# Mutating an antibody against phosphoribosyl-ATP pyrophosphatase

The target was a bacterial phosphoribosyl-ATP pyrophosphatase: MNNEQSLAFLSKLEKVIQDRLQNPSEESYTSKIAQKGVNKVAQKVGEEAVETVIEAVNGTEELLKEEAADLIYHLLLLLNYKGLELKDIVKVLEKRHS

The starting binder was an antibody Fv: VH: QVQLVESGGGVVQPGRSLRLSCAASGFTFSKSNMHWVRQTPDRGLEWVAIIRYEGNTTFYADSVKGRFTISRDNYKNTLYLQMNSLRAEDTAVYFCARLVLGPTLGESGEYWGQGTLVTVSS VL: DIQMTQSPSTLSASVGDRVTITCRASQSVRRRLAWYQQKPGKAPKLLIYKADNLSTGVPSRFSGSGSGTEFTLTISGLQPDDFVTYYCLQYRKGYTFGQGTKVEIK

Structure prediction before any mutation:
Amino acid sequence: MNNEQSLAFLSKLEKVIQDRLQNPSEESYTSKIAQKGVNKVAQKVGEEAVETVIEAVNGTEELLKEEAADLIYHLLLLLNYKGLELKDIVKVLEKRHS
Amino acid sequence: QVQLVESGGGVVQPGRSLRLSCAASGFTFSKSNMHWVRQTPDRGLEWVAIIRYEGNTTFYADSVKGRFTISRDNYKNTLYLQMNSLRAEDTAVYFCARLVLGPTLGESGEYWGQGTLVTVSS
Amino acid sequence: DIQMTQSPSTLSASVGDRVTITCRASQSVRRRLAWYQQKPGKAPKLLIYKADNLSTGVPSRFSGSGSGTEFTLTISGLQPDDFVTYYCLQYRKGYTFGQGTKVEIK
């Protein structure tokens, strides 16, 4: 997968998360965690951030990739739970470099 | 629907070889990490091997390292376990499995076959 | 290799009981610990991953906790279908199952 395809997948993932927030399902992890409220979603972001740091410092490349993927997923969930999107964050970063 | 179907089990003498196959359907096999797990009534579940979809990287349990080889054919959607220098303690039901152990975007990512029996006895 | 020890090996209980099963790792696995249920003649079914996350379709009476080297599976309000065998699995360094815990009706 090239860089453009990988970045496009983040947009696809975000749309799936938005759908699961709008159309809850007992089969969906996203729906289950979101139904527990923002404190639980925020807790998951914090947990995955810590695991990412541990694997970066004292783990393996493979474990680091797994934990970073979980972190990205839960961060997107938290942002969308609060009515924000990835593009809003990218705009902040763009302003800092423009 | 997802199916994993093991075959190739049977009765063999110690020191002989067997090759197990697992036919997969109903999911994207070529982008899945695949596992072999074995089970006996007295020792329970024992993980045997993994083959990752990226680069076909493999890892083995210490008990089988050097004797067993996991491989895959993504064109045939088939997982293999080549078992050489078989010992009595290798007697077990062998499962192929797709283990994800993480959040998924859809249905559960865990799939298991029905198992195939390997008996190693003189 | 990381060794995994489950206790108890066998547990007797009644429908409606709350039970706990413990799994101990020989070295830290952080939160990379899963719980499986296995009914006789069936393949294992994932219940819990990453210590406390319920897998898809698993009832809320199942819960997991712990980190590092000690973990518990709790079943609140045992149902008839829960009198089966449970395994823990560490997946931080390779993959290691515990020896299993059989839950039997008293």

The site was mostly helical and rich in acids, including E47, E48, E51, E55, E62, E66, E67 and D70. It also held the rings of Y29, Y73 and H74, and a loop bearing E27.

Antibody residues are marked HC (heavy chain) or LC (light chain) and numbered sequentially along each chain; unmarked residues belong to the target. All structures and changes in binding came from computation, with nothing measured. Each mutant was built on and compared with the template, the best design up to that point.

## LC K50Y

Tyrosine replaced LC K50, a CDR-L2 lysine that formed salt bridges with E48, E67 and D70. Predicted affinity fell sharply. The mutant could not be placed reliably on the target, but a neutral ring probably left these clustered acids without a countercharge.

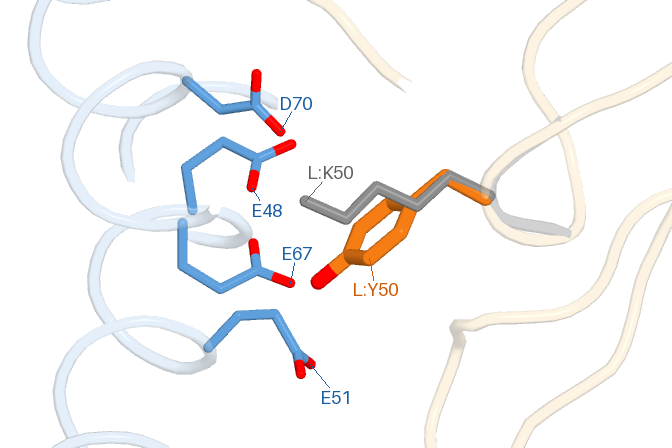
LC K50Y is overlaid on the template's pose near E48, E51, E67 and D70, with the old side chain gray, the new one orange and target residues blue. These views use one predicted model apiece and draw its polar contacts as dashes; the text follows the consensus of the predictions, so the two can differ.

## LC R32K

In CDR-L1, LC R32 lay against L63 and E66 and paired with E67. Swapping it for lysine left predicted binding about the same, so the template kept arginine. Lysine lost the packing but preserved the salt bridge, suggesting that charge mattered more than shape here.

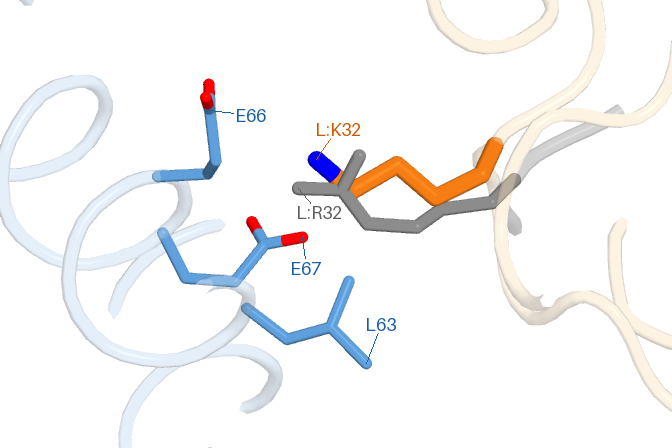
LC R32K is shown with L63, E66 and E67.

## HC P103I

HC P103, a CDR-H3 proline that only grazed D70, became isoleucine. The mutation was predicted to boost binding and entered the template. Isoleucine settled against Y29 and Y73, whose aromatic rings likely offered a good surface for its branched hydrocarbon.

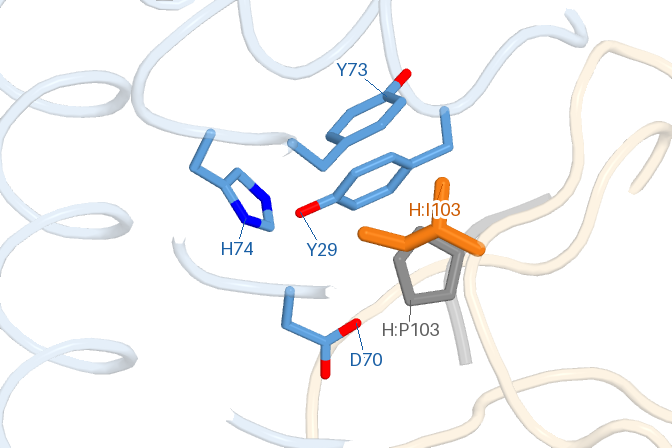
HC P103I appears among Y29, D70, Y73 and H74.

## LC T56L

Leucine took the place of LC T56, which brushed E27 from CDR-L2. The predicted effect was neutral, and the mutation was set aside. Leucine made fuller contact with E27, but covering a charged loop residue with hydrocarbon may have been worth little.

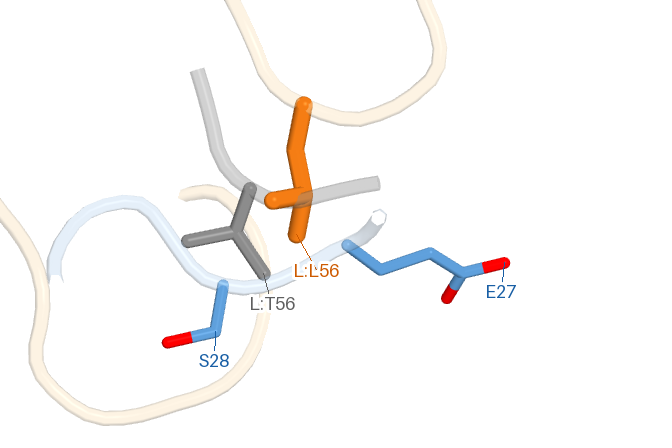
LC T56L is drawn beside E27 and S28.

## HC I103P and LC R30L

This mutant returned HC I103, the partner of Y29 and Y73, to proline. It also put leucine at LC R30, a CDR-L1 arginine that rested on E51 and I54 and formed a salt bridge with E51. It was predicted to bind far worse and was dropped. No trustworthy complex emerged, so lost packing, lost charge or both could have been responsible.

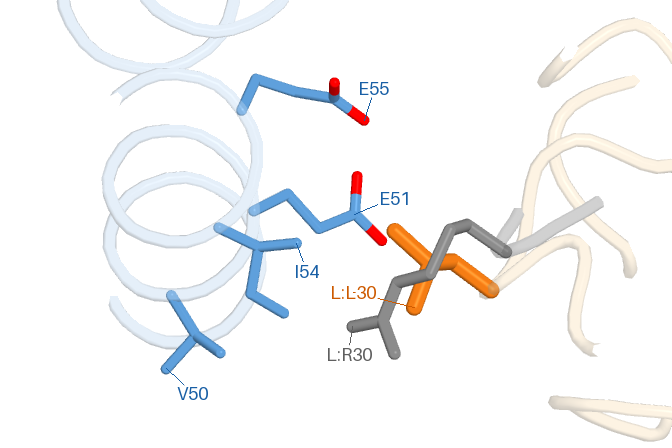
LC R30L is shown near V50, E51, I54 and E55.

## LC R30Y

Here LC R30 alone, with its hold on E51 and I54, was changed to tyrosine. This was predicted to weaken binding greatly, and arginine stayed. The binding geometry was uncertain, but the likely lesson was that bulk could not replace a positive charge beside E51.

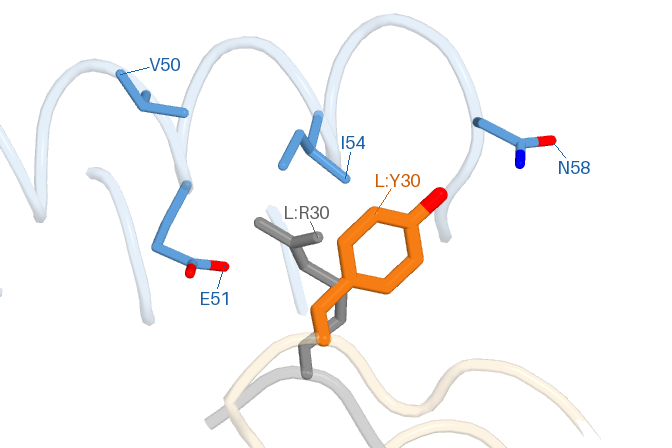
LC R30Y appears with V50, E51, I54 and N58.

## HC V100F and HC T104P

Neither HC V100 nor HC T104 in CDR-H3 touched the target consistently. With phenylalanine and proline in their respective places, predicted affinity rose, and both were carried forward.

HC P104 now leaned on Y29, while HC F100 found no lasting partner and HC L105 lost contact with V16. Proline may have stiffened the loop as well as adding contact, but neither mutation was tested alone.

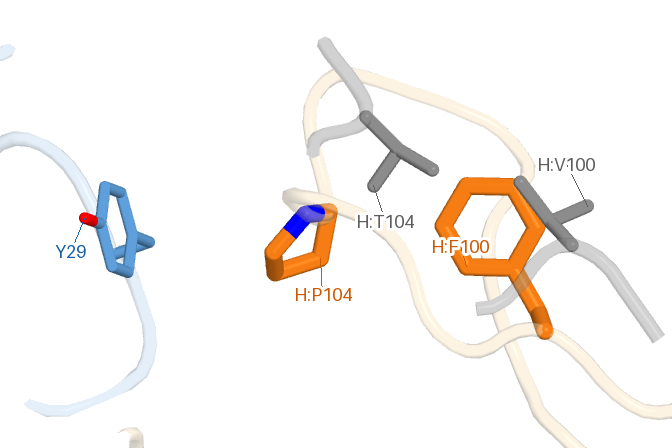
HC T104P and HC V100F are drawn with Y29.

## LC Y49M and LC K50Y

Methionine replaced the framework residue LC Y49, which skimmed Y29, and tyrosine replaced LC K50 opposite E48, E67 and D70. The predicted effect was negative, leaving the template unchanged.

LC M49 made no consistent contact. LC Y50 lay against E48 and hydrogen-bonded to E48 and E67, while LC T56 gained a hydrogen bond to the E27 backbone. These bonds probably could not repay the loss of the salt bridges.

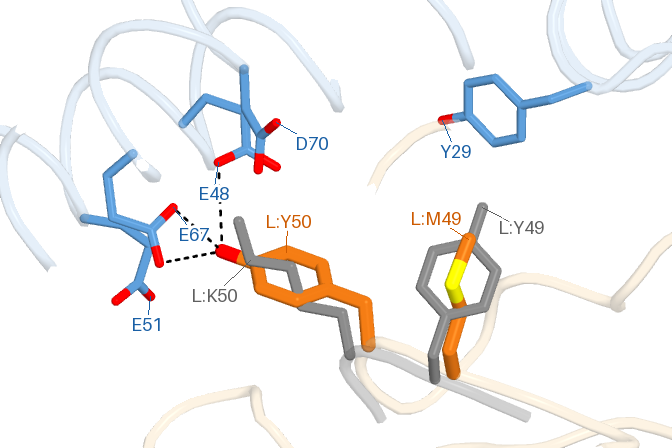
LC K50Y and LC Y49M are shown with Y29, E48, E51, E67 and D70.

## HC R52K and LC T56L

HC R52 in CDR-H2, which met E62 through packing and a salt bridge, became lysine. LC T56, by now resting on E27, became leucine. Together they were predicted to strengthen binding, and this mutant became the template.

HC K52 kept the salt bridge, and LC L56 reached both E27 and the target's K32. Leucine alone had been neutral on an earlier template, so the gain may have come from lysine, the combination or the changed background.

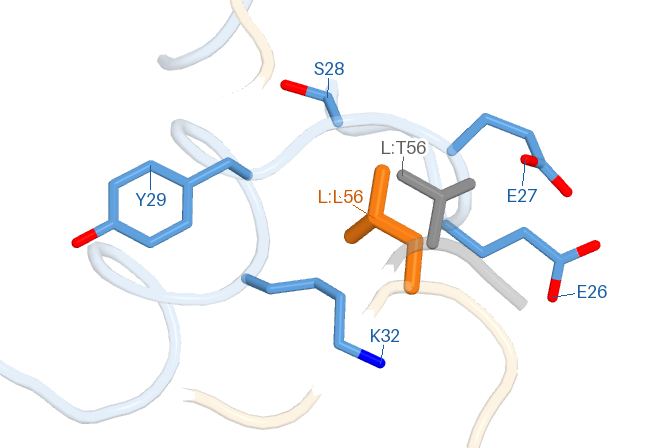
LC T56L appears alongside target residues E26, E27, S28, Y29 and K32.

## HC I103E and HC L105M

Glutamate replaced HC I103, now nestled among Y29, D70, Y73 and H74, and methionine replaced HC L105, which touched Y73. Predicted affinity fell steeply, and neither was kept.

HC M105 still met Y73. HC E103 contacted Y29 and H74 and hydrogen-bonded to Y29, but it also sat close to E48. Repulsion between those acids was a plausible cause, although the methionine could have contributed.

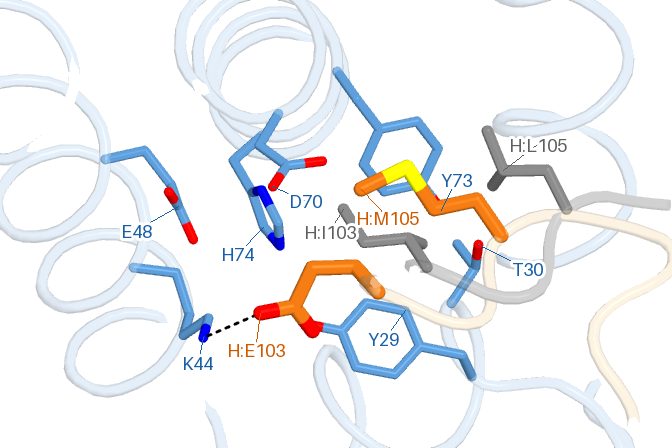
HC I103E and HC L105M are drawn with neighbors including Y29, E48, D70, Y73 and H74.

## LC R30Q and LC K50D

LC R30, paired with E51, became glutamine, while LC K50, paired with E48, E67 and D70, became aspartate. The mutations were predicted to diminish binding severely and were discarded. There was no dependable structure to inspect, but removing both positive charges and facing the acidic cluster with another acid likely spoiled the electrostatic match.

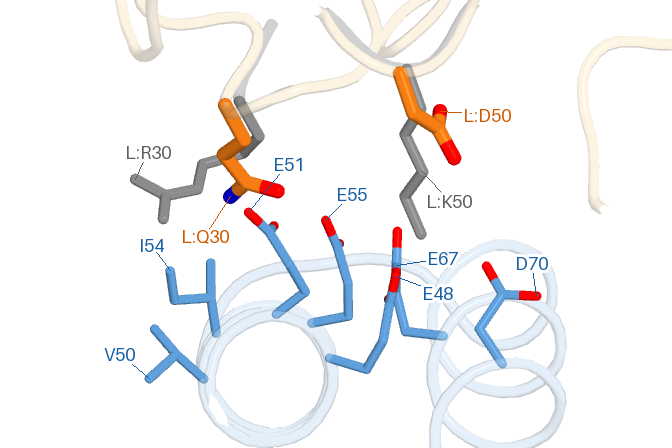
LC R30Q and LC K50D are shown with residues including E48, E51, I54, E67 and D70.

## LC R92H

In CDR-L3, LC R92 formed a salt bridge with E55 and lay along L63. Its histidine mutant was predicted to bind much worse, so arginine remained. Histidine scarcely reached either partner, presumably because it is shorter and mostly uncharged at neutral pH.

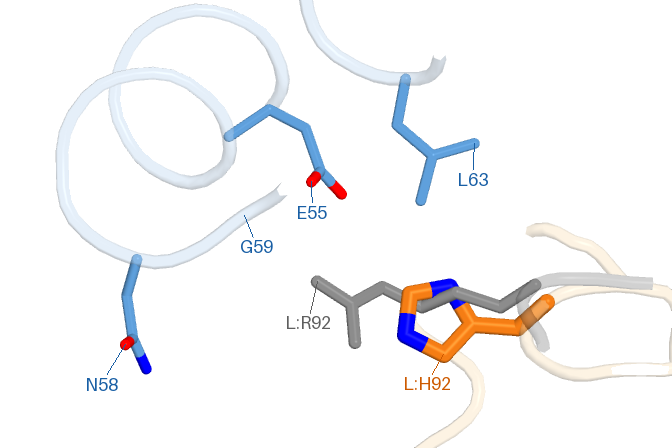
LC R92H appears near E55, N58, G59 and L63.

## HC I103N and LC L56Y

This mutant exchanged HC I103, in contact with Y29, D70, Y73 and H74, for asparagine, and LC L56, against the target's E27 and K32, for tyrosine. Predicted affinity fell, and the template stood.

HC N103 had no stable contact. LC Y56 touched and hydrogen-bonded to E27 but left the target's K32. Elsewhere, HC L105 picked up F9 and L13, and LC N53 met Y29. Those additions apparently failed to offset the packing lost at the mutated positions.

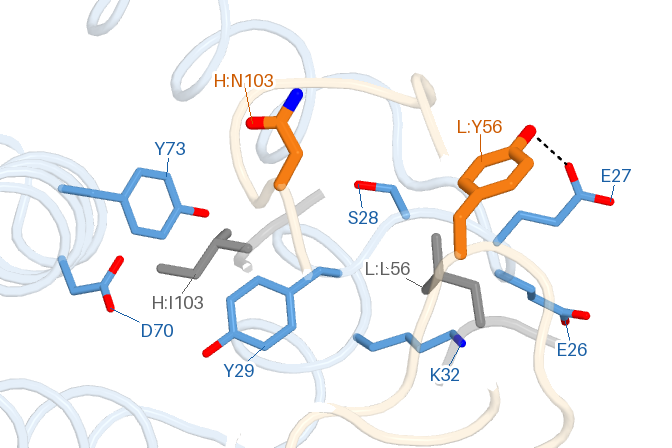
LC L56Y and HC I103N are drawn with target residues including E27, Y29, K32, D70 and Y73.

## HC K52M and LC R32K

Methionine replaced HC K52, the salt-bridge partner of E62, and lysine replaced LC R32, which engaged L63 and E67. The pair was predicted to weaken binding and was not adopted.

HC M52 only grazed E62, whereas LC K32 formed salt bridges with E66 and E67. Since LC R32K had earlier been neutral, the missing charge at HC 52 was the likelier cause.

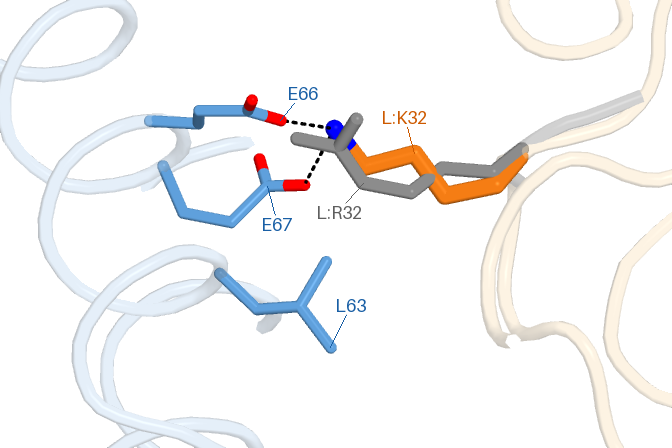
LC R32K is pictured beside L63, E66 and E67.

## HC L105M and LC R30I

HC L105, against Y73, became methionine, and LC R30, against E51 and I54, became isoleucine. The predicted effect was negative, so both were left out.

Methionine retained Y73, and isoleucine retained I54 but lost E51. LC R31 and LC K50 gained salt bridges to E51, and LC R92 hydrogen-bonded to the N58 backbone. This rearrangement may have partly cushioned the loss of arginine, though the effects of the two mutations were not separated.

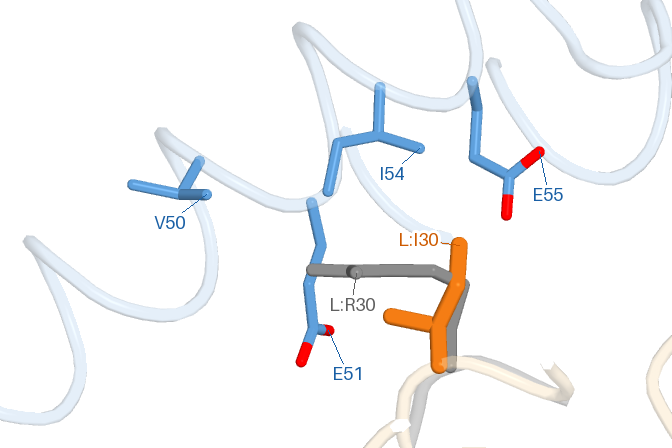
LC R30I is shown with V50, E51, I54 and E55.

## What this target wants from a binder

The best design carried HC R52K, HC V100F, HC P103I, HC T104P and LC T56L, and was predicted to bind far better than the starting antibody.

Its sequence was: VH: QVQLVESGGGVVQPGRSLRLSCAASGFTFSKSNMHWVRQTPDRGLEWVAIIKYEGNTTFYADSVKGRFTISRDNYKNTLYLQMNSLRAEDTAVYFCARLFLGIPLGESGEYWGQGTLVTVSS VL: DIQMTQSPSTLSASVGDRVTITCRASQSVRRRLAWYQQKPGKAPKLLIYKADNLSLGVPSRFSGSGSGTEFTLTISGLQPDDFVTYYCLQYRKGYTFGQGTKVEIK

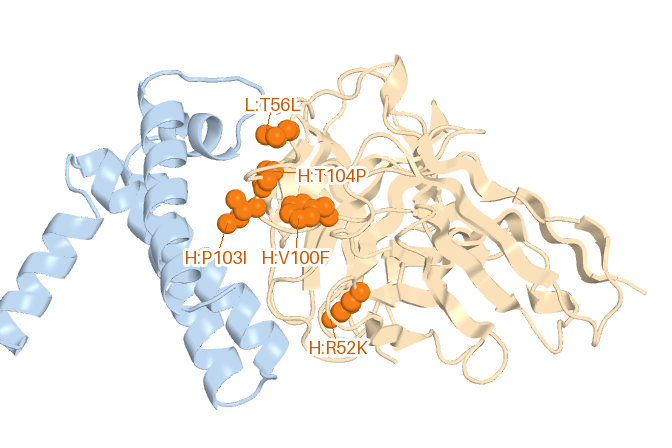
The final complex shows the target in pale blue and the antibody in pale orange, with side chains changed from the start as orange spheres.

Above all, the predictions favored positive side chains that reached the target's acids: LC K50 at E48, E67 and D70, LC R30 at E51, and LC R92 at E55. Either lysine or arginine could pair with E67 from LC 32, or with E62 from HC 52.

They also favored nonpolar CDR-H3 residues over Y29 and Y73. HC I103 had the clearest support, with HC P104 and HC L105 packing alongside it. HC F100 with HC P104, and HC K52 with LC L56, earned their places as pairs, so their individual value remained uncertain.

The changes to avoid, by these predictions, were neutral or acidic replacements for those salt-bridging residues and, probably, polar or acidic side chains at HC 103. Mutants that traded charge pairing or nonpolar packing for new hydrogen bonds were still predicted to bind worse.